Redesigning a minibinder against a DUF4258 protein

The target was a DUF4258 domain-containing protein from Methanobrevibacter.

Target sequence: MIVIKYTVSDMEFILEKLRNNKHIIITDSEHFLDNTKRKYCEYDTVYNLIKNDLPVYMKISKNNKFLVFYNHPESDKYHVKVVIFIKSLDEIRLVTTFPTERRRGKFHD

Starting binder sequence: MTKKEREKKYKELKKKANEYRKKGDKEKAQAYQWMSDIYEYMDDYEPEPKDIEKKILKDAEKIAEN

Nothing was tested in the lab: every structure and every effect on binding was predicted by a model.

The first trial was Tyr10Lys, in the binder's first helix, where the tyrosine only grazed the target's Lys62. Engineered into the starting design, the change was predicted to loosen binding greatly. No reliable bound arrangement emerged, and the starting design remained the parent sequence, the one on which changes were built. A lysine might have repelled Lys62, but so faint a contact hardly explained so large a loss.

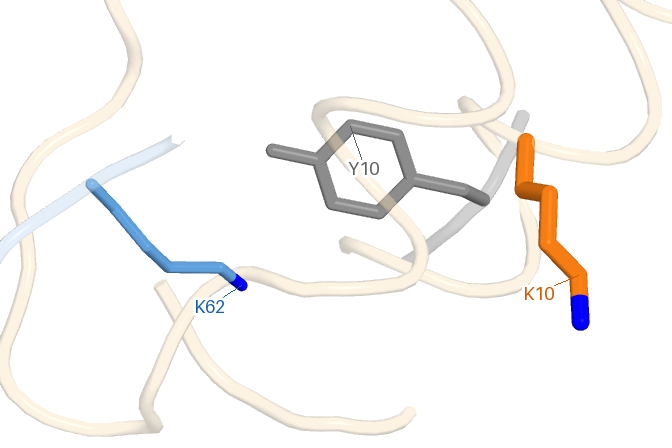
Tyr10Lys, with the old side chain in gray, the new one in orange and the target's Lys62 in blue. Only one of the repeated predictions is pictured each time, with dashes for its possible hydrogen bonds; some don't hold up in repeat predictions, and the text doesn't count them.

Trial 2 modeled Trp34Phe in the second helix, where the tryptophan lay against the target's Arg38 and Tyr40. It appeared to leave predicted binding about the same, and was not kept. The phenylalanine held on to Tyr40 and exchanged Arg38 for the target's Phe98, suggesting that either aromatic ring could serve here.

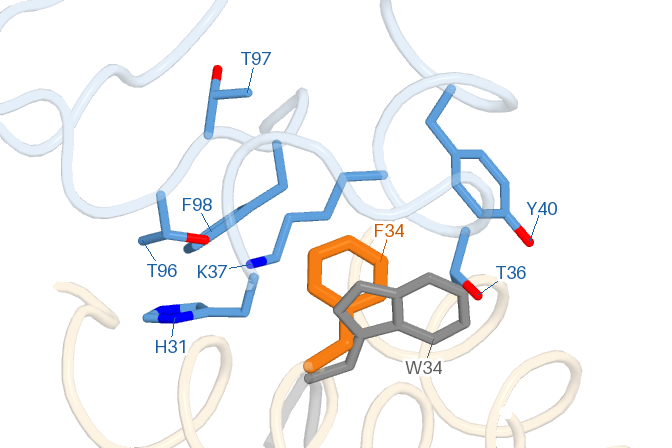
Trp34Phe, with target residues including His31, Tyr40 and Phe98.

Trial 3 paired Thr2Ser, near the binder's amino terminus, with Lys62Asp in its third helix. Neither original residue had a lasting contact with the target. Together, the changes decreased predicted affinity and were dropped. The new residues made no steady contacts either, but the binder shifted, separating its Trp34 from the target's Arg38 and its Tyr41 from the target's Phe98. The effect was presumably indirect.

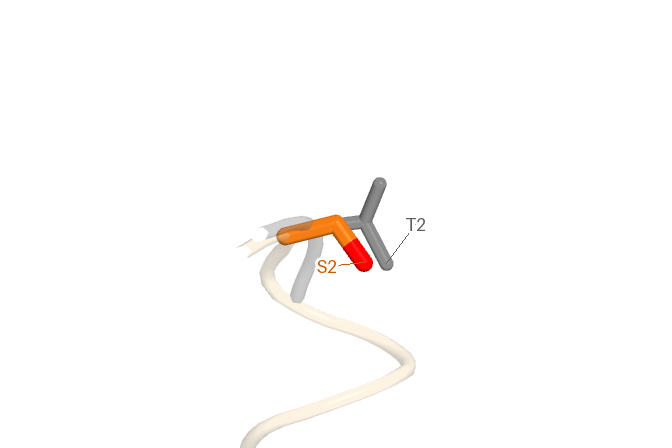
Thr2Ser, with no target residue near enough to be drawn.

Trial 4 combined Trp34Phe with Asp51Glu in the third helix. The tryptophan touched the target's Arg38 and Tyr40, while the aspartate hydrogen-bonded to the target's Tyr78 and sat near its Glu101. Built into the parent sequence, the pair loosened computed binding and was set aside. Phe34 packed broadly, but Glu51 lost the Tyr78 bond while staying near the negative Glu101. Since Trp34Phe alone had been neutral, the longer acid was the likelier cause.

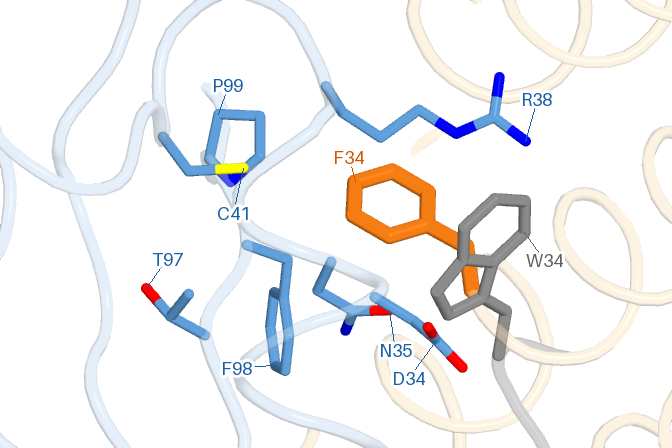
Trp34Phe, with target residues including Asn35, Arg38, Phe98 and Pro99.

Trial 5 made Ile56Val and Ile63Glu in the third helix. Ile56 rested on the target's Tyr40 and Pro99, and Ile63 brushed its Arg38. In the model, the changes appeared to impair binding, so the parent sequence stood. Neither replacement kept a steady hold on the target. Valine, a carbon shorter, may have been unable to reach the hydrophobic patch, though its effect could not be separated from the glutamate's.

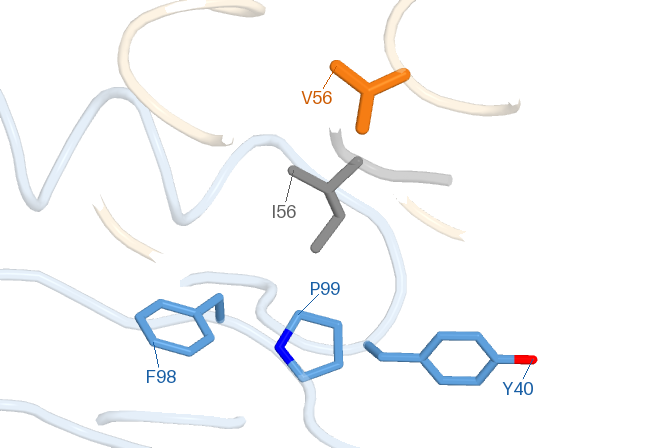
Ile56Val, with the target's Tyr40, Phe98 and Pro99.

Trial 6 was Tyr41Phe in the second helix. The tyrosine nestled among the target's Lys65, Leu67, Val83, Thr96 and Phe98, with a hydrogen bond to Lys65 and a backbone hydrogen bond to the target's Lys81. The change sharply decreased predicted affinity and was discarded. The model could no longer place the binder with confidence. Phenylalanine lacks only the hydroxyl, so hydrogen bonding by that group probably helped anchor the ring.

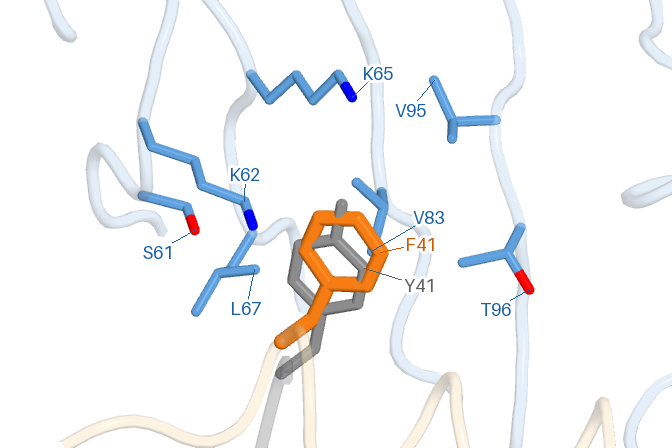
Tyr41Phe, with target residues including Lys65, Leu67, Val83 and Thr96.

Trial 7 joined Trp34Phe to Lys50Ser, in the loop before the third helix. The tryptophan met the target's Arg38 and Tyr40, and the lysine leaned on its Glu101. Engineered into the parent sequence, the pair tightened predicted binding, and both changes were carried forward. Phe34 contacted the target's Tyr40 and Phe98, Ser50 hydrogen-bonded to its Thr100 and Glu101, and the binder's Glu53 gained a salt bridge to the target's Lys81. With Trp34Phe neutral alone, the serine probably made the difference, its short side chain fastening the loop close to the target's strand.

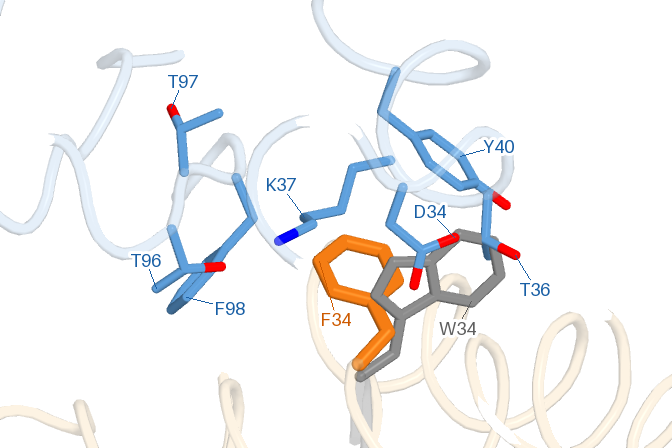
Trp34Phe, with target residues including Tyr40, Thr96 and Phe98.

Trial 8 modeled Glu40Asp in the second helix, where the glutamate lay along the target's Lys62 and formed a salt bridge with it. Predicted binding appeared essentially unaffected, and the parent sequence kept glutamate. Aspartate gave up the packing but preserved the bridge, so charge seemed to matter more than length.

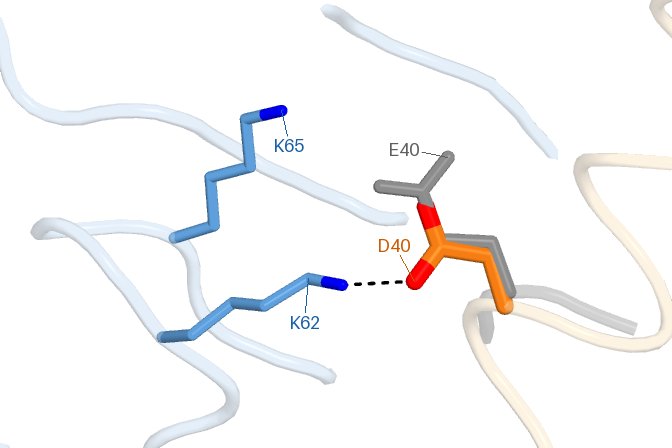
Glu40Asp, with the target's Lys62 and Lys65.

Trial 9 brought Gln30Lys and Tyr41Leu into the second helix. Gln30 touched the target's Asp34, and Tyr41 occupied the site around the target's Lys65, Leu67 and Val83. The changes decreased computed affinity severely and were rejected. No dependable complex remained to inspect. Leucine has neither ring nor hydroxyl, which made it the natural suspect after Tyr41Phe, although Lys30 could have contributed.

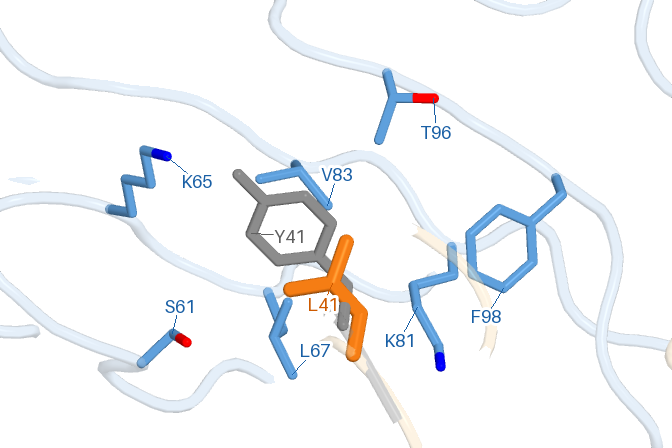
Tyr41Leu, with target residues including Lys65, Leu67, Lys81 and Val83.

Trial 10 combined Tyr10Met with Asp43Asn, in the loop after the second helix. In this parent sequence, Tyr10 hydrogen-bonded to the target's Lys62, while Asp43 skimmed its Lys59 and Lys81. The pair was predicted to loosen binding and was not adopted. Met10 made no lasting contact, Asn43 only brushed the target's Leu67 and Phe69, and the binder's Glu40 lost its salt bridge. Releasing the target's Lys62 was a plausible cause, as was removing a negative charge near lysines.

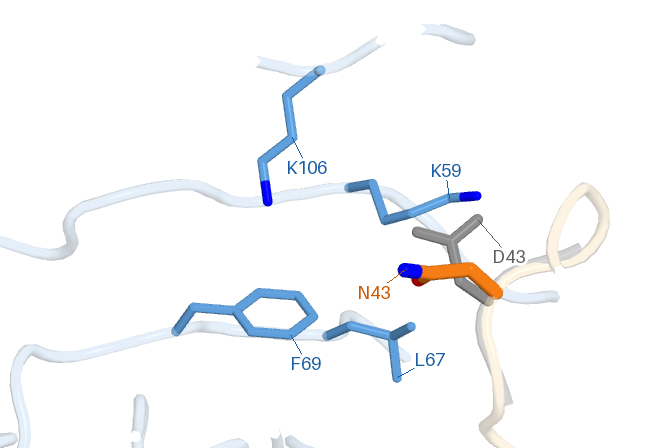
Asp43Asn, with the target's Lys59, Leu67, Phe69 and Lys106.

Trial 11 modeled Asp43Gln and Glu46Lys in the same loop. Asp43 lightly touched the target's Lys59 and Lys81, and Glu46 had no steady partner. The changes appeared to impair predicted binding badly and were dropped. Gln43 settled against the target's Phe69, Lys46 grazed its Thr100 and Arg103, and the binder's Ser50 and Glu53 lost their hydrogen bonds to Thr100. A less acidic loop may have sat poorly against this positively charged surface.

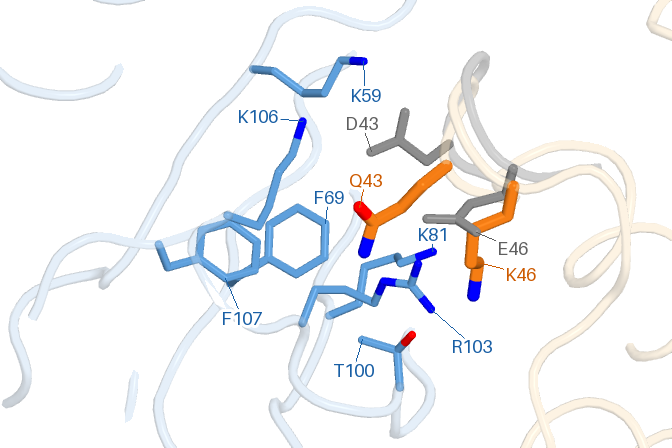
Asp43Gln and Glu46Lys, with target residues including Lys59, Phe69, Thr100 and Arg103.

Trial 12 was Asp37Asn in the second helix, where the aspartate hydrogen-bonded to the target's His31 and Thr96. The change decreased predicted affinity, so aspartate stayed. Asparagine kept its hold on Thr96 but lost the bond to His31. The side chains are nearly the same size, which pointed to the charged carboxylate, a stronger hydrogen bond acceptor than an amide, as the useful feature.

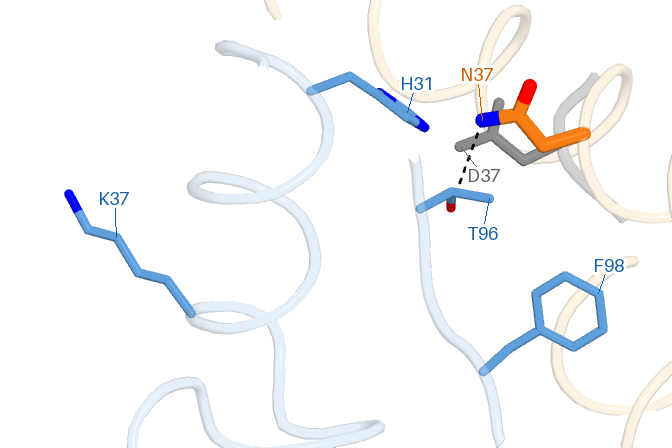
Asp37Asn, with the target's His31, Lys37, Thr96 and Phe98.

Trial 13 paired Tyr41Lys with Asp59Val. Tyr41 bonded to the target's Lys65 and lay against its Leu67 and Val83, while Asp59, in the third helix, hydrogen-bonded to the target's Tyr40. Introduced into the parent sequence, the pair greatly loosened modeled binding and was discarded. The binder found no convincing placement. A positive charge beside Lys65 and hydrophobic side chains was probably a poor substitute for tyrosine, though Val59 may have added to the loss.

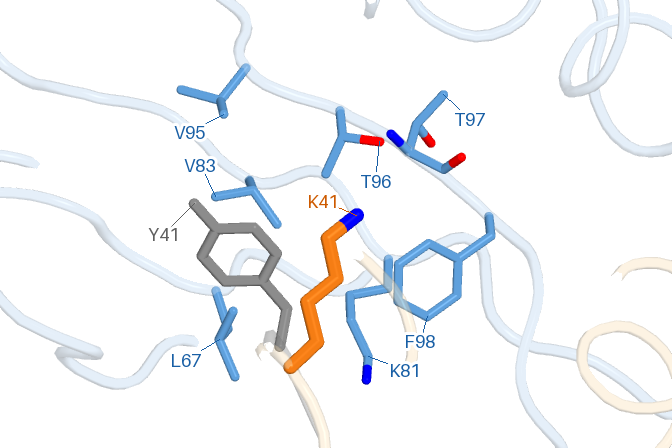
Tyr41Lys, overlaid on the parent sequence's pose, with target residues including Leu67, Lys81, Val83 and Phe98.

Trial 14 modeled Ala60Met in the third helix, where the alanine made no sustained contact with the target. The change appeared to enhance predicted binding and became part of the parent sequence. Methionine lay against the target's Arg38, the binder's Glu27 gained a salt bridge to that arginine, and its Gln33 gained a hydrogen bond to the target's His31. The longer, flexible side chain likely spanned a gap that alanine could not, perhaps steadying Arg38 as well.

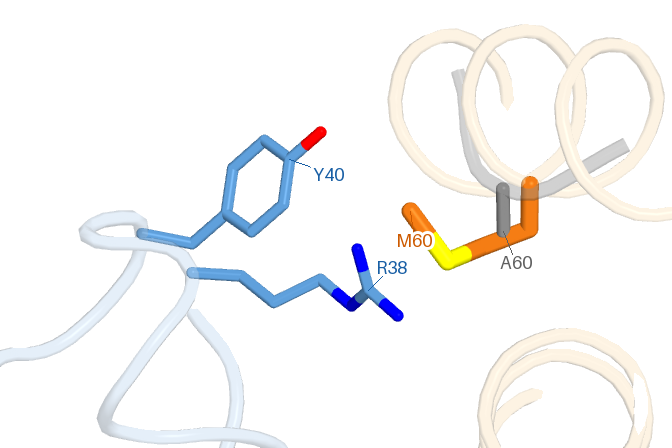
Ala60Met, with the target's Arg38 and Tyr40.

Trial 15 made Ser50Val and Glu53Tyr, where the loop meets the third helix. Ser50 hydrogen-bonded to the target's Thr100 and Glu101, while Glu53 formed a salt bridge with the target's Lys81 and contacted its Phe98 and Thr100. The changes steeply decreased predicted affinity and were not kept. Val50 still touched Glu101 but had no hydroxyl to bond with. Tyr53 retained its packing and its bond to Thr100, but offered Lys81 only a hydrogen bond. Either the lost serine bonds or the lost charge pairing could have been responsible.

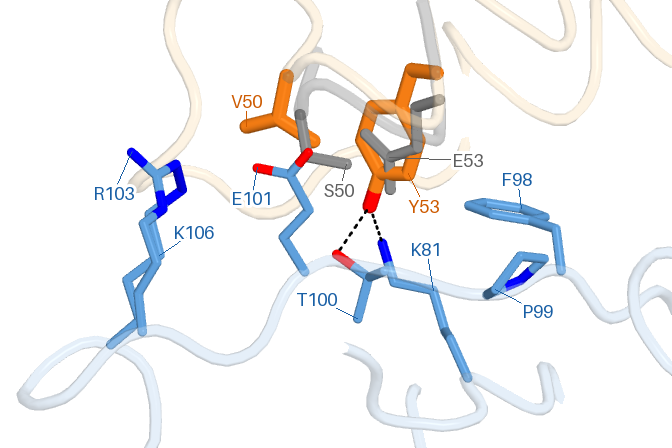
Glu53Tyr and Ser50Val, with target residues including Lys81, Phe98, Thr100 and Glu101.

Trial 16 put Ile52Glu and Met60Leu into the third helix. Ile52 fitted against the target's Tyr78, Pro99, Thr100 and Glu101, with a backbone hydrogen bond to Glu101, and Met60 rested on the target's Arg38. Engineered into the parent sequence, the pair was predicted to loosen binding greatly and was rejected. Glu52 hydrogen-bonded to Tyr78 but let go of Thr100 and Glu101, while Leu60 scarcely reached Arg38. Repulsion from Glu101 and the shorter reach of leucine may both have played a part.

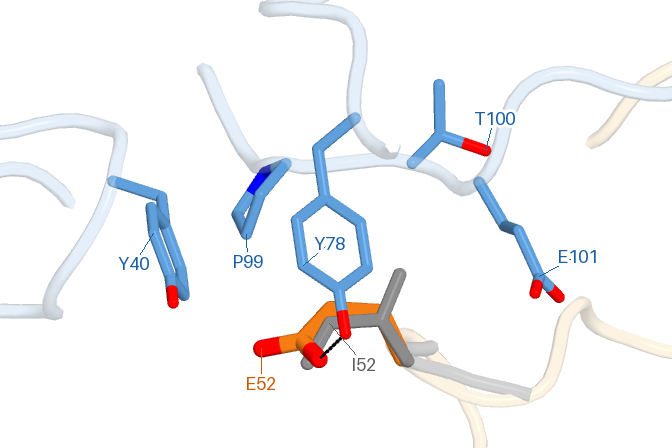
Ile52Glu, with target residues including Tyr78, Pro99, Thr100 and Glu101.

The best design overall carried Trp34Phe, Lys50Ser and Ala60Met. It was predicted to bind far better than the starting design, with a confidently modeled interface.

Final binder sequence: MTKKEREKKYKELKKKANEYRKKGDKEKAQAYQFMSDIYEYMDDYEPEPSDIEKKILKDMEKIAEN

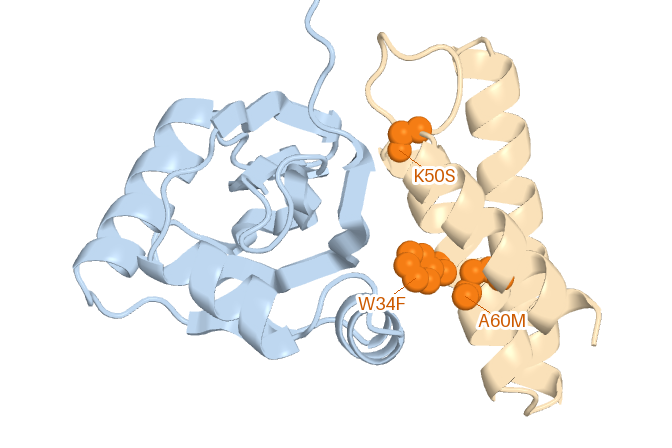
The final complex, with the target in pale blue, the binder in pale orange and the side chains changed by Trp34Phe, Lys50Ser and Ala60Met as orange spheres.

In the binder's second helix, the predictions favored tyrosine at position 41 above all, with its ring against the target's Leu67 and Val83 and a hydrogen bond to its Lys65. They also favored aspartate at 37 by the target's Thr96, an aromatic ring at 34 by its Tyr40, and either acid at 40 facing its Lys62. In the loop and third helix, they favored a small hydrogen-bonding serine at 50 by the target's Thr100 and Glu101, and a long nonpolar methionine at 60 reaching its Arg38. Evidence from paired changes, which was less certain, supported isoleucines at 52 and 56 around the target's Pro99, aspartate at 51, glutamate at 53, and acids at 43 and 46.

The predictions argued most strongly against replacing the binder's Tyr41, even with phenylalanine. They also disfavored removing its Tyr10 or neutralizing its Asp37 and, more tentatively, making the loop more positive or shortening or charging the hydrophobic contacts of the third helix.